# Substitutions in a minibinder against an OsmC family peroxiredoxin

The target was an OsmC family peroxiredoxin.

Target sequence: MKAAVARRTGTLRHTVDIGRHHLTVDEPEDQGGDDTGPDPQELLAASLASCTAITMEMYAKRKGWDLGYVEVVCEYTPAERGSPTKFELVMRLPADAPEEQVQKLRVIAAKCPIHRVLDGEVMFQERVERLELATG

Starting binder sequence: MDEFTARFWLLFLWSLAEDVDSEEDVEDAIDFAEYFLEEYSKSADPSDEVLEEMEEVLRILRRKLRRRRRRRRRRRR

This is the structural model for those sequences.
Amino acid sequence: MKAAVARRTGTLRHTVDIGRHHLTVDEPEDQGGDDTGPDPQELLAASLASCTAITMEMYAKRKGWDLGYVEVVCEYTPAERGSPTKFELVMRLPADAPEEQVQKLRVIAAKCPIHRVLDGEVMFQERVERLELATG
Amino acid sequence: MDEFTARFWLLFLWSLAEDVDSEEDVEDAIDFAEYFLEEYSKSADPSDEVLEEMEEVLRILRRKLRRRRRRRRRRRR
């Protein structure tokens, strides 16, 4: 089971623990935060960008392709006035990458698992736990 | 490879099984599916459900490969 735990450490700043990894998450100052880390929308874009890049690298490794340098940019546009949420992915590859590899990687990039999660059916469940405070 | 990682990449394998069409792409997808199946099978306590899904992906891909090879033989005749 993958879990993320967010605990407040400032006005809107949170430390998010994921196993042994730690992130700082906040909000911009014009949204009431201190701008000390990416906000949740930026984390969503980061998840898709990194998943896309990792999927491309894993595919290239199995094919024996040395990509050298890969960047993936994800631009996230939230839904507005009936417009759907939009993710725009730009894959940046070396200028001398063979065309056959570029075309195959473009197709593979769209198959990253996070893309499939976002495009599929999702179930949400919420519950509340009340924690007892220790008193000394 | 733990079960959560295996389930995550199983989504990728299903996307391949659903979409690949050319003989070369099907062969590549089989190679990937076999790699993930072997690596997950080596884990300490592999989930039978995940293993069965990976094998189902392989059955689908292998059927596609046989169909593509039959079409190629017919065109040669």
């Amino acid at each position: 089971m993958k879990a993320a735990v967010a605990r407040r450490t400032g006005t809107l700043r949170h430390t998010v623990d994921i196993g042994r990894h730690h992130l700082t998450v906040d909000e911009p100052e014009d949204q009431g935060g201190d701008d000390t880390g990416p906000d949740p929308q930026e984390l969503l874009a980061a998840s898709l960008a990194s998943c896309t890049a990792i999927t491309m690298e894993m595919y290239a490794k199995r094919k024996g392709w040395d990509l050298g340098y890969v960047e993936v940019v994800c631009e996230y546009t939230p839904a507005e006035r009936g417009s759907p949420t939009k993710f725009e992915l730009v894959m940046r590859l070396p200028a001398d990458a063979p065309e056959e590899q570029v075309q195959k990687l473009r197709v593979i990039a769209a198959k990253c698992p996070i893309h499939r999660v976002l495009d599929g059916e999702v179930m949400f469940q919420e519950r509340v736990e009340r924690l007892e405070l220790a008193t000394g | 490879m733990d079960e959560f990682t295996a389930r995550f990449w199983l989504l990728f394998l299903w996307s391949l099984a659903e979409d690949v069409d050319s003989e070369e792409d099907v062969e590549d997808a089989i190679d990937f599916a076999e790699y993930f199946l072997e690596e997950y099978s080596k884990s300490a306590d592999p989930s039978d459900e995940v293993l069965e899904e990976m094998e189902e992906v392989l059955r689908i891909l292998r059927r596609k490969l046989r169909r593509r090879r039959r079409r190629r033989r017919r065109r040669r005749r």

All structures and binding effects here were computed, so experiments might show something different.

## 1. F12S

Applied to the reference (the best design so far, initially the starting binder), F12S was predicted to disfavor binding and was dropped. Phe12, on binder helix 1, had nestled against target Thr55, Ile108, Lys111 and Pro113. Serine still touched Pro113 and hydrogen-bonded to the Lys111 backbone, but this apparently could not replace the nonpolar surface buried by the ring.

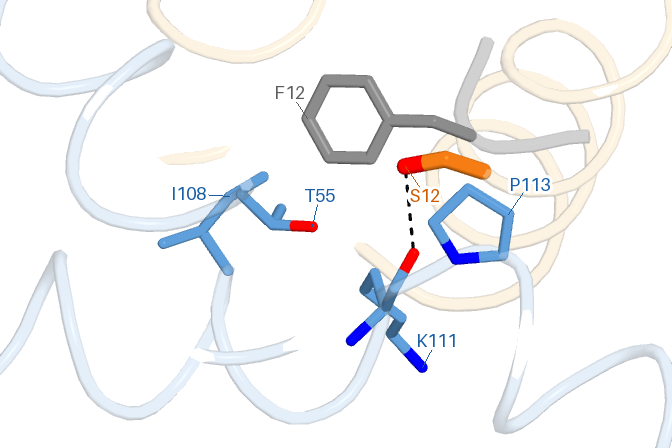
F12S near target Thr55, Ile108, Lys111 and Pro113, with the old side chain gray, the new one orange and target residues blue. These views use one predicted model apiece and draw its polar contacts as dashes; some don't hold up in repeat predictions, and the text doesn't count them.

## 2. D28F

The D28F mutant's predicted affinity was lower than that of the reference, so Asp28 stayed. This helix 2 aspartate had hydrogen-bonded to target Tyr59 and formed salt bridges with Lys63 and Lys104. Phenylalanine lay against Tyr59 and Lys63 without those polar bonds, suggesting that this basic patch suited a carboxylate better than a ring.

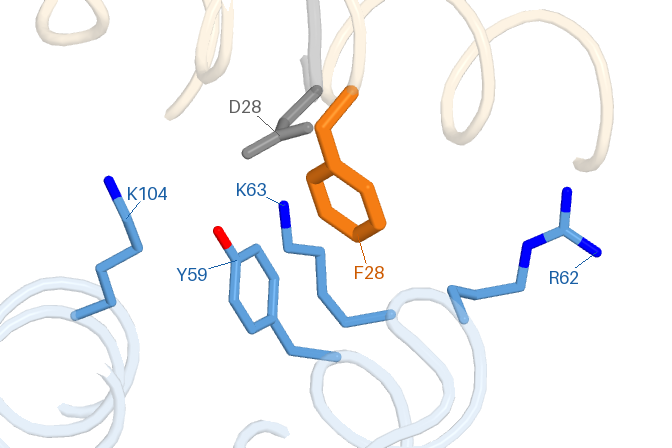
D28F beside target Tyr59, Arg62, Lys63 and Lys104.

## 3. F4D

Carrying F4D, the binder was about unchanged in modelled binding, and the reference stood. Phe4, early in helix 1, had rested on target loop residues Met1 and Lys2. Aspartate stayed against Met1 and hydrogen-bonded to its backbone, while binder Thr5 gained a hydrogen bond to Lys2. These polar contacts may have offset the loss of the ring.

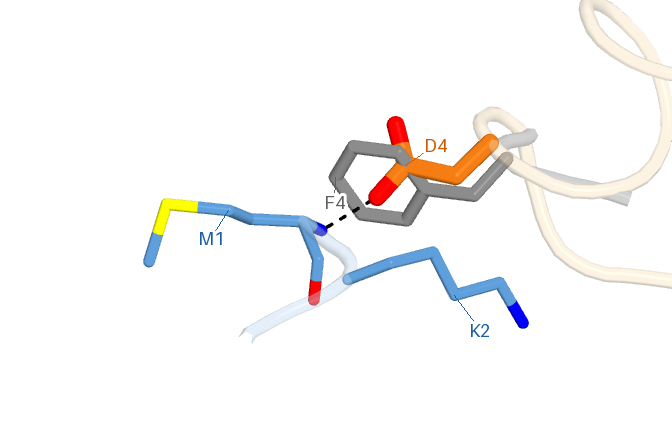
F4D beside target Met1 and Lys2.

## 4. L16M

What L16M did to predicted binding was strengthen it, and this mutant became the reference. Leu16 on helix 1 had leaned on target Lys111, whereas methionine only grazed Tyr59, Ile108 and Lys111. Binder Asp28 also lost its packing against target Lys63. A flexible, unbranched side chain may have fitted more easily, but the contacts did not explain the gain.

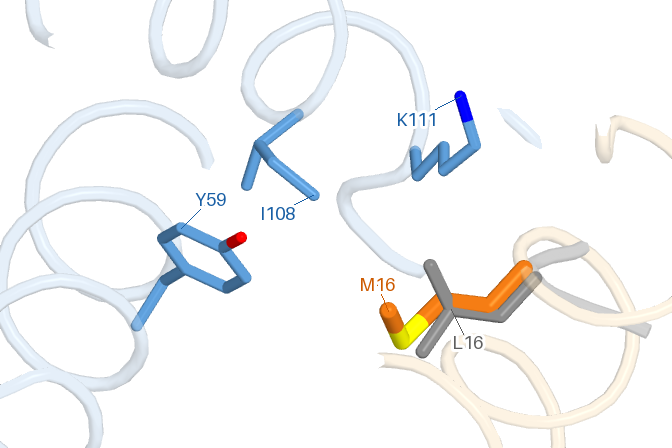
L16M among target Tyr59, Ile108 and Lys111.

## 5. F8A+D19E+D25E

For F8A+D19E+D25E, the model expected binding to fall sharply, and none was kept. Binder Phe8 had covered target Pro113 and Ile114, while alanine reached only Pro113. Binder Glu19 preserved the salt bridge to target Lys111, but Glu25 lost the one to Lys104. Binder Trp9, Leu11 and Phe12 also shed contacts. Looser helix 1 packing was a plausible cause, though no substitution could be singled out.

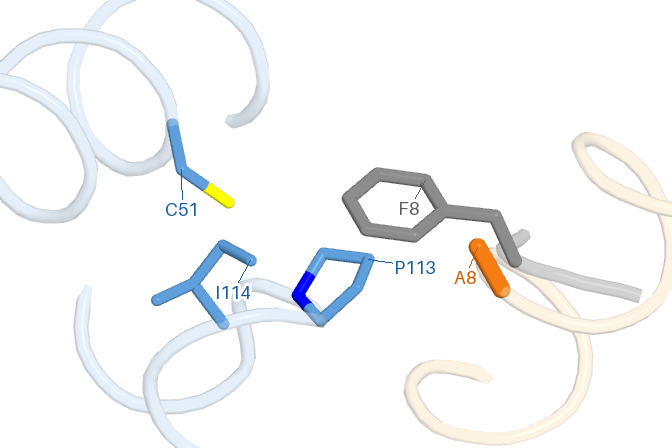
F8A near target Cys51, Pro113 and Ile114.

## 6. F4H+M16L+F32D

F4H+M16L+F32D greatly lowered computed affinity and was discarded. Binder His4 traded packing for a hydrogen bond to target Lys2, and Leu16 undid the earlier substitution. On helix 2, Asp32 formed salt bridges with target Arg62 and Lys63 but lost the ring's packing against Arg62. Binder Phe8 and Trp9 lost contacts too, so the new charge pairs seemingly could not cover the combined losses.

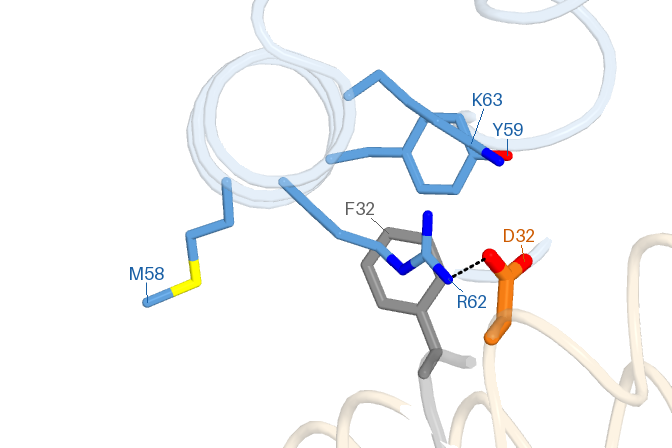
F32D near target Met58, Tyr59, Arg62 and Lys63.

## 7. F32L

Applied to the reference, F32L disfavored binding in the model and was not kept. Leucine touched target Tyr59 and Arg62 as phenylalanine had, and binder Met16 settled against target Ile108. The contacts alone did not account for the decline, although a broad, flat ring may have covered this stretch of target helix better.

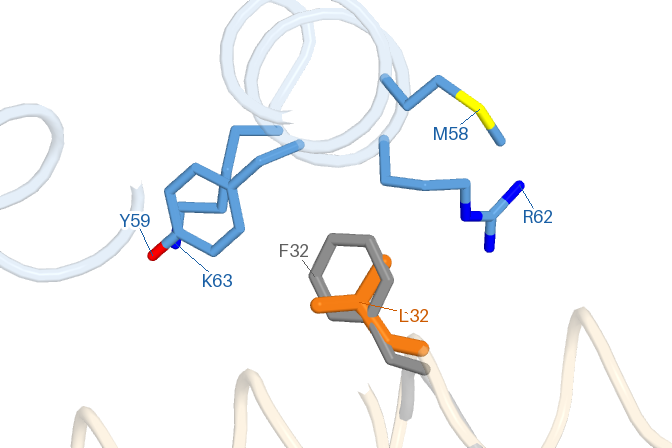
F32L beside target Met58, Tyr59, Arg62 and Lys63.

## 8. F12V+D25E+F32W

The F12V+D25E+F32W mutant's predicted affinity appeared far lower than that of the reference, and it was dropped. The model could not place this binder reliably, leaving its new contacts unknown. Shrinking binder Phe12, lengthening the acid that paired with target Lys104, or enlarging the ring facing target Tyr59 and Arg62 could each have contributed.

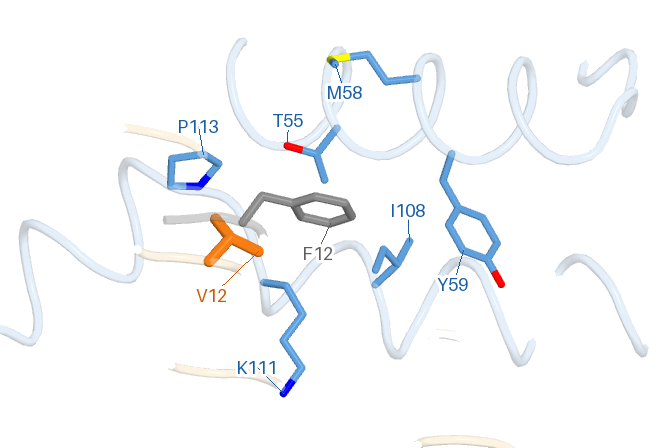
F12V with target Thr55, Met58, Tyr59, Ile108, Lys111 and Pro113.

## 9. D19E

Carrying D19E, the binder was impaired in predicted binding, so Asp19 remained on helix 1. Both acids lay against target Lys111 and formed a salt bridge with it, and in the mutant binder Glu24 also paired with target Lys104. The contacts left the loss unexplained, though the longer side chain may have cost more to hold in place.

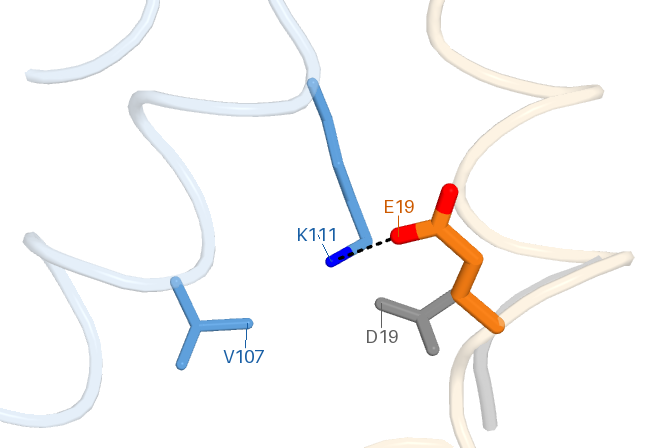
D19E beside target Val107 and Lys111.

## 10. F4L+L11S+S15N

What F4L+L11S+S15N did to modelled binding was weaken it greatly, and the reference stood. Binder Leu4 preserved the contacts with target Met1 and Lys2, but Ser11 no longer reached target Arg116. Binder Asn15 kept the hydrogen bond to Arg116 and added one to the target Lys111 backbone. Binder Trp9 and Asp19 lost packing, suggesting a poorer overall fit of helix 1.

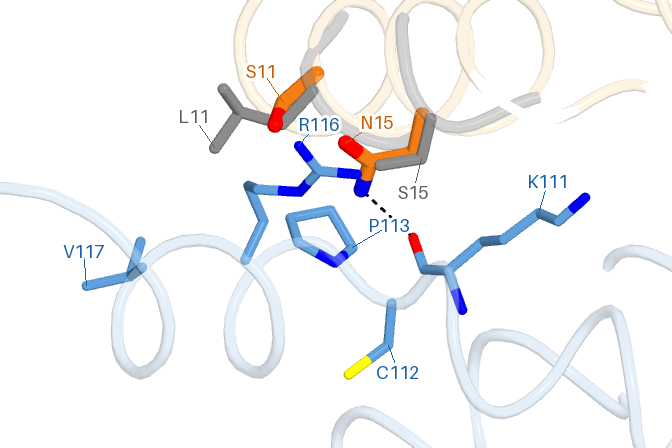
S15N and L11S near target Lys111, Pro113 and Arg116.

## 11. F4I+E18K+F32H

For F4I+E18K+F32H, the model expected binding to fall, and none was adopted. Binder Ile4 touched only target Lys2, while His32 still met target Tyr59 and Arg62. Reversing the charge of binder Glu18 removed its salt bridge to target Arg116, and binder Ser15 lost its hydrogen bond there too. Disruption around Arg116 may have mattered, but its share was not isolated.

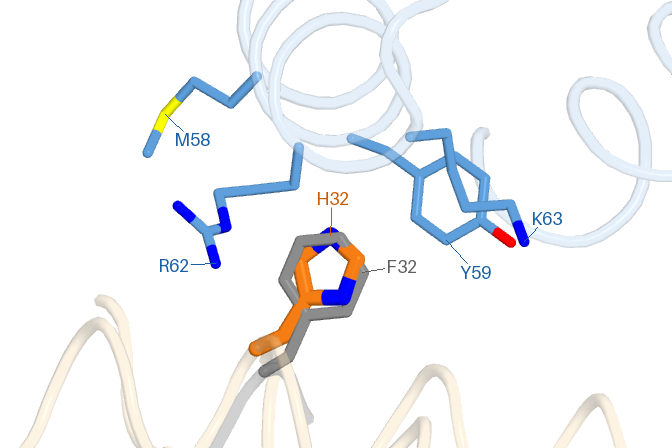
F32H near target Met58, Tyr59, Arg62 and Lys63.

## 12. S15A+M16L+R68L

S15A+M16L+R68L lowered predicted affinity and was set aside. Binder Ala15 touched target Lys111 and Arg116 but had no hydroxyl to bond with the arginine. Position 68, on binder helix 3, made no lasting target contact before or after. The return to Leu16 probably contributed, given mutant 4, and the missing hydrogen bond may have added to the cost.

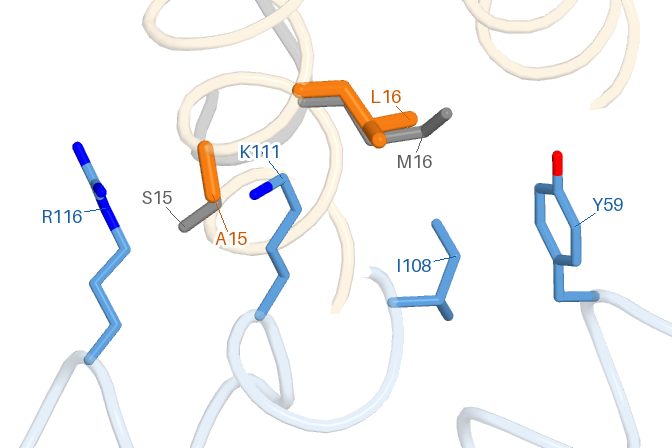
S15A and M16L near target Tyr59, Ile108, Lys111 and Arg116.

## 13. F4D

Applied to the reference, which now carried Met16, F4D was roughly binding-neutral in the model and was not adopted. Aspartate replaced the ring's packing against target Met1 and Lys2 with a hydrogen bond to the Met1 backbone. As in mutant 3, the target's N-terminus did not seem to need an aromatic partner.

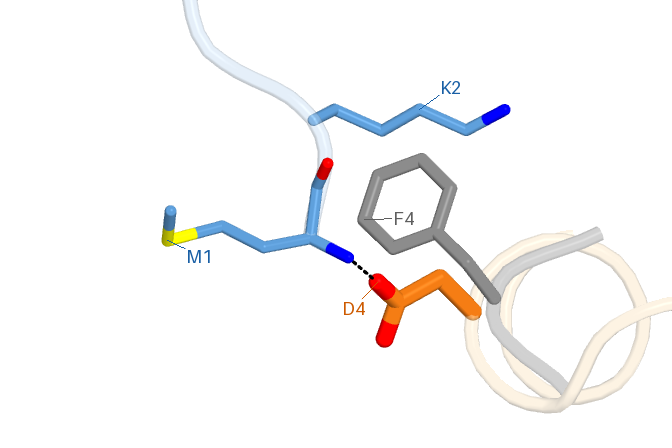
F4D next to target Met1 and Lys2.

## 14. S15V

The S15V mutant's computed affinity was lower than that of the reference, so Ser15 stayed. Valine contacted target Lys111 and Arg116 but gave up the hydrogen bond to Arg116. Binder Trp9 also slipped off target Thr55, and Phe12 off Ile108. Both the missing hydroxyl and the added branch may have unsettled helix 1.

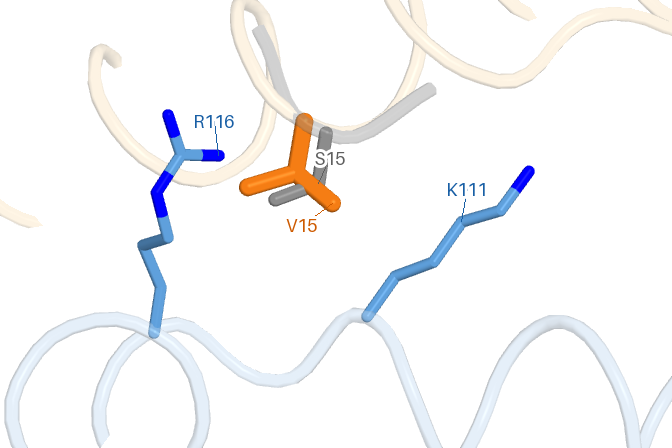
S15V beside target Lys111 and Arg116.

## 15. F32D

Carrying F32D alone, the binder was severely impaired in predicted binding, and the reference kept Phe32. Aspartate hydrogen-bonded to target Tyr59 and paired with Arg62 and Lys63, but the binder shifted on the target. Binder Phe8 left target Ile114 for Thr55 and Cys112, and Trp9 left Ile54 for Tyr59. Despite the positive charges nearby, the phenyl ring seemed to seat the binder better than an acid did.

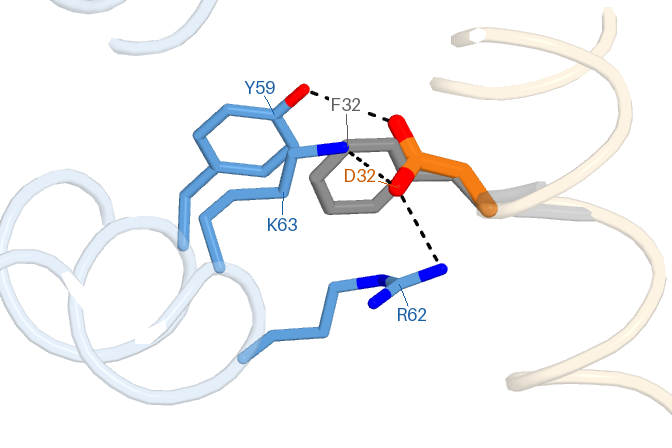
F32D near target Tyr59, Arg62 and Lys63, with the old binder superimposed on the new pose.

## 16. A44P

A44P left predicted binding about as it was and was not carried forward. Neither residue made lasting contact with the target from this binder loop, which apparently tolerated proline's restricted backbone.

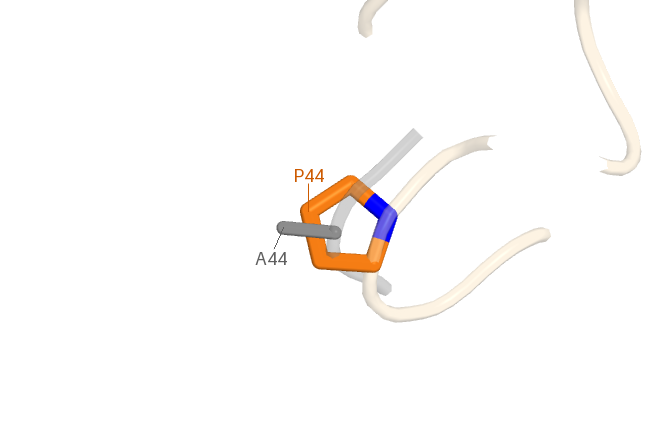
A44P, with no target residue near enough to draw.

## 17. D21R+Y35F+L37Y

For D21R+Y35F+L37Y, the model expected binding to rise, and this mutant became the reference. Arg21, in a binder loop, brushed target Val107, whereas aspartate had made no lasting contact. On helix 2, Phe35 rested against target Arg62 as tyrosine had, and position 37 stayed off the interface. These small contact changes did not explain the gain, and no single substitution could be credited.

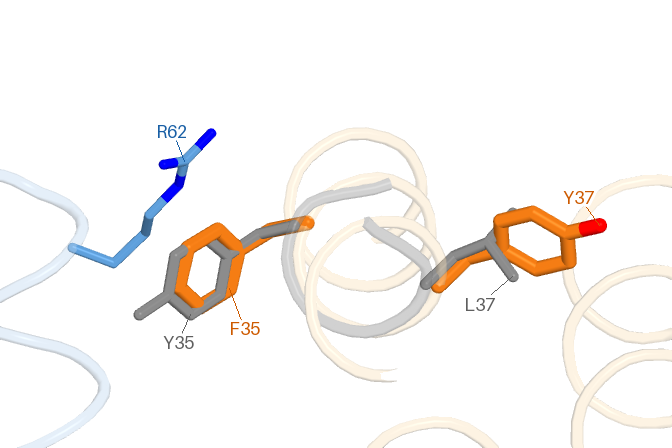
Y35F and L37Y with target Arg62.

## The resulting design

The best design carried L16M+D21R+Y35F+L37Y and was predicted to bind far better than the starting binder.

Final sequence: MDEFTARFWLLFLWSMAEDVRSEEDVEDAIDFAEFFYEEYSKSADPSDEVLEEMEEVLRILRRKLRRRRRRRRRRRR

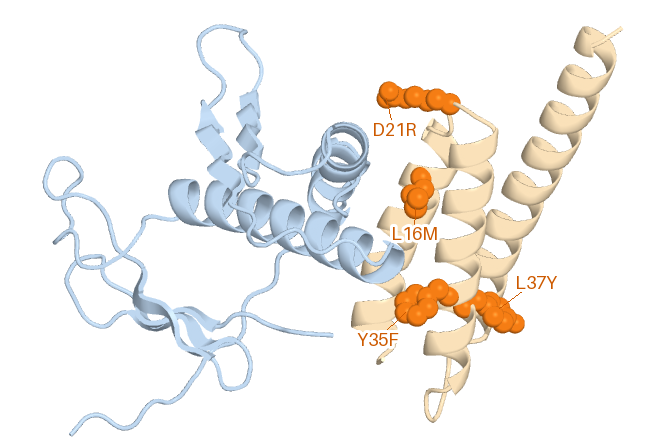
The final complex, with the target pale blue, the binder pale orange and side chains that differ from the start as orange spheres.

## What the predictions favored

The predictions favored large nonpolar side chains at binder Phe8, Trp9, Leu11 and Phe12, gathered around target Pro113 and extending toward Thr55 and Met58. On helix 2, they preferred Phe32 to leucine or aspartate against target Tyr59 and Arg62, with binder Phe35 and Phe36 continuing the aromatic surface. Methionine was preferred to leucine at binder position 16, while Arg21, Phe35 and Tyr37 were supported only as a set.

Around this core, the favored design matched the target's positive charges. Binder Ser15 and Glu18 met target Arg116, Asp19 met Lys111, Asp25 and Asp28 met Lys104, and Asp31 met Arg62, with Asp28 also engaging Tyr59 and Lys63. The binder tolerated aspartate at position 4 and proline at 44. The predictions argued against trading the rings at 12 or 32 for small polar residues, making Ser15 or Asp28 nonpolar, or lengthening Asp19 to glutamate.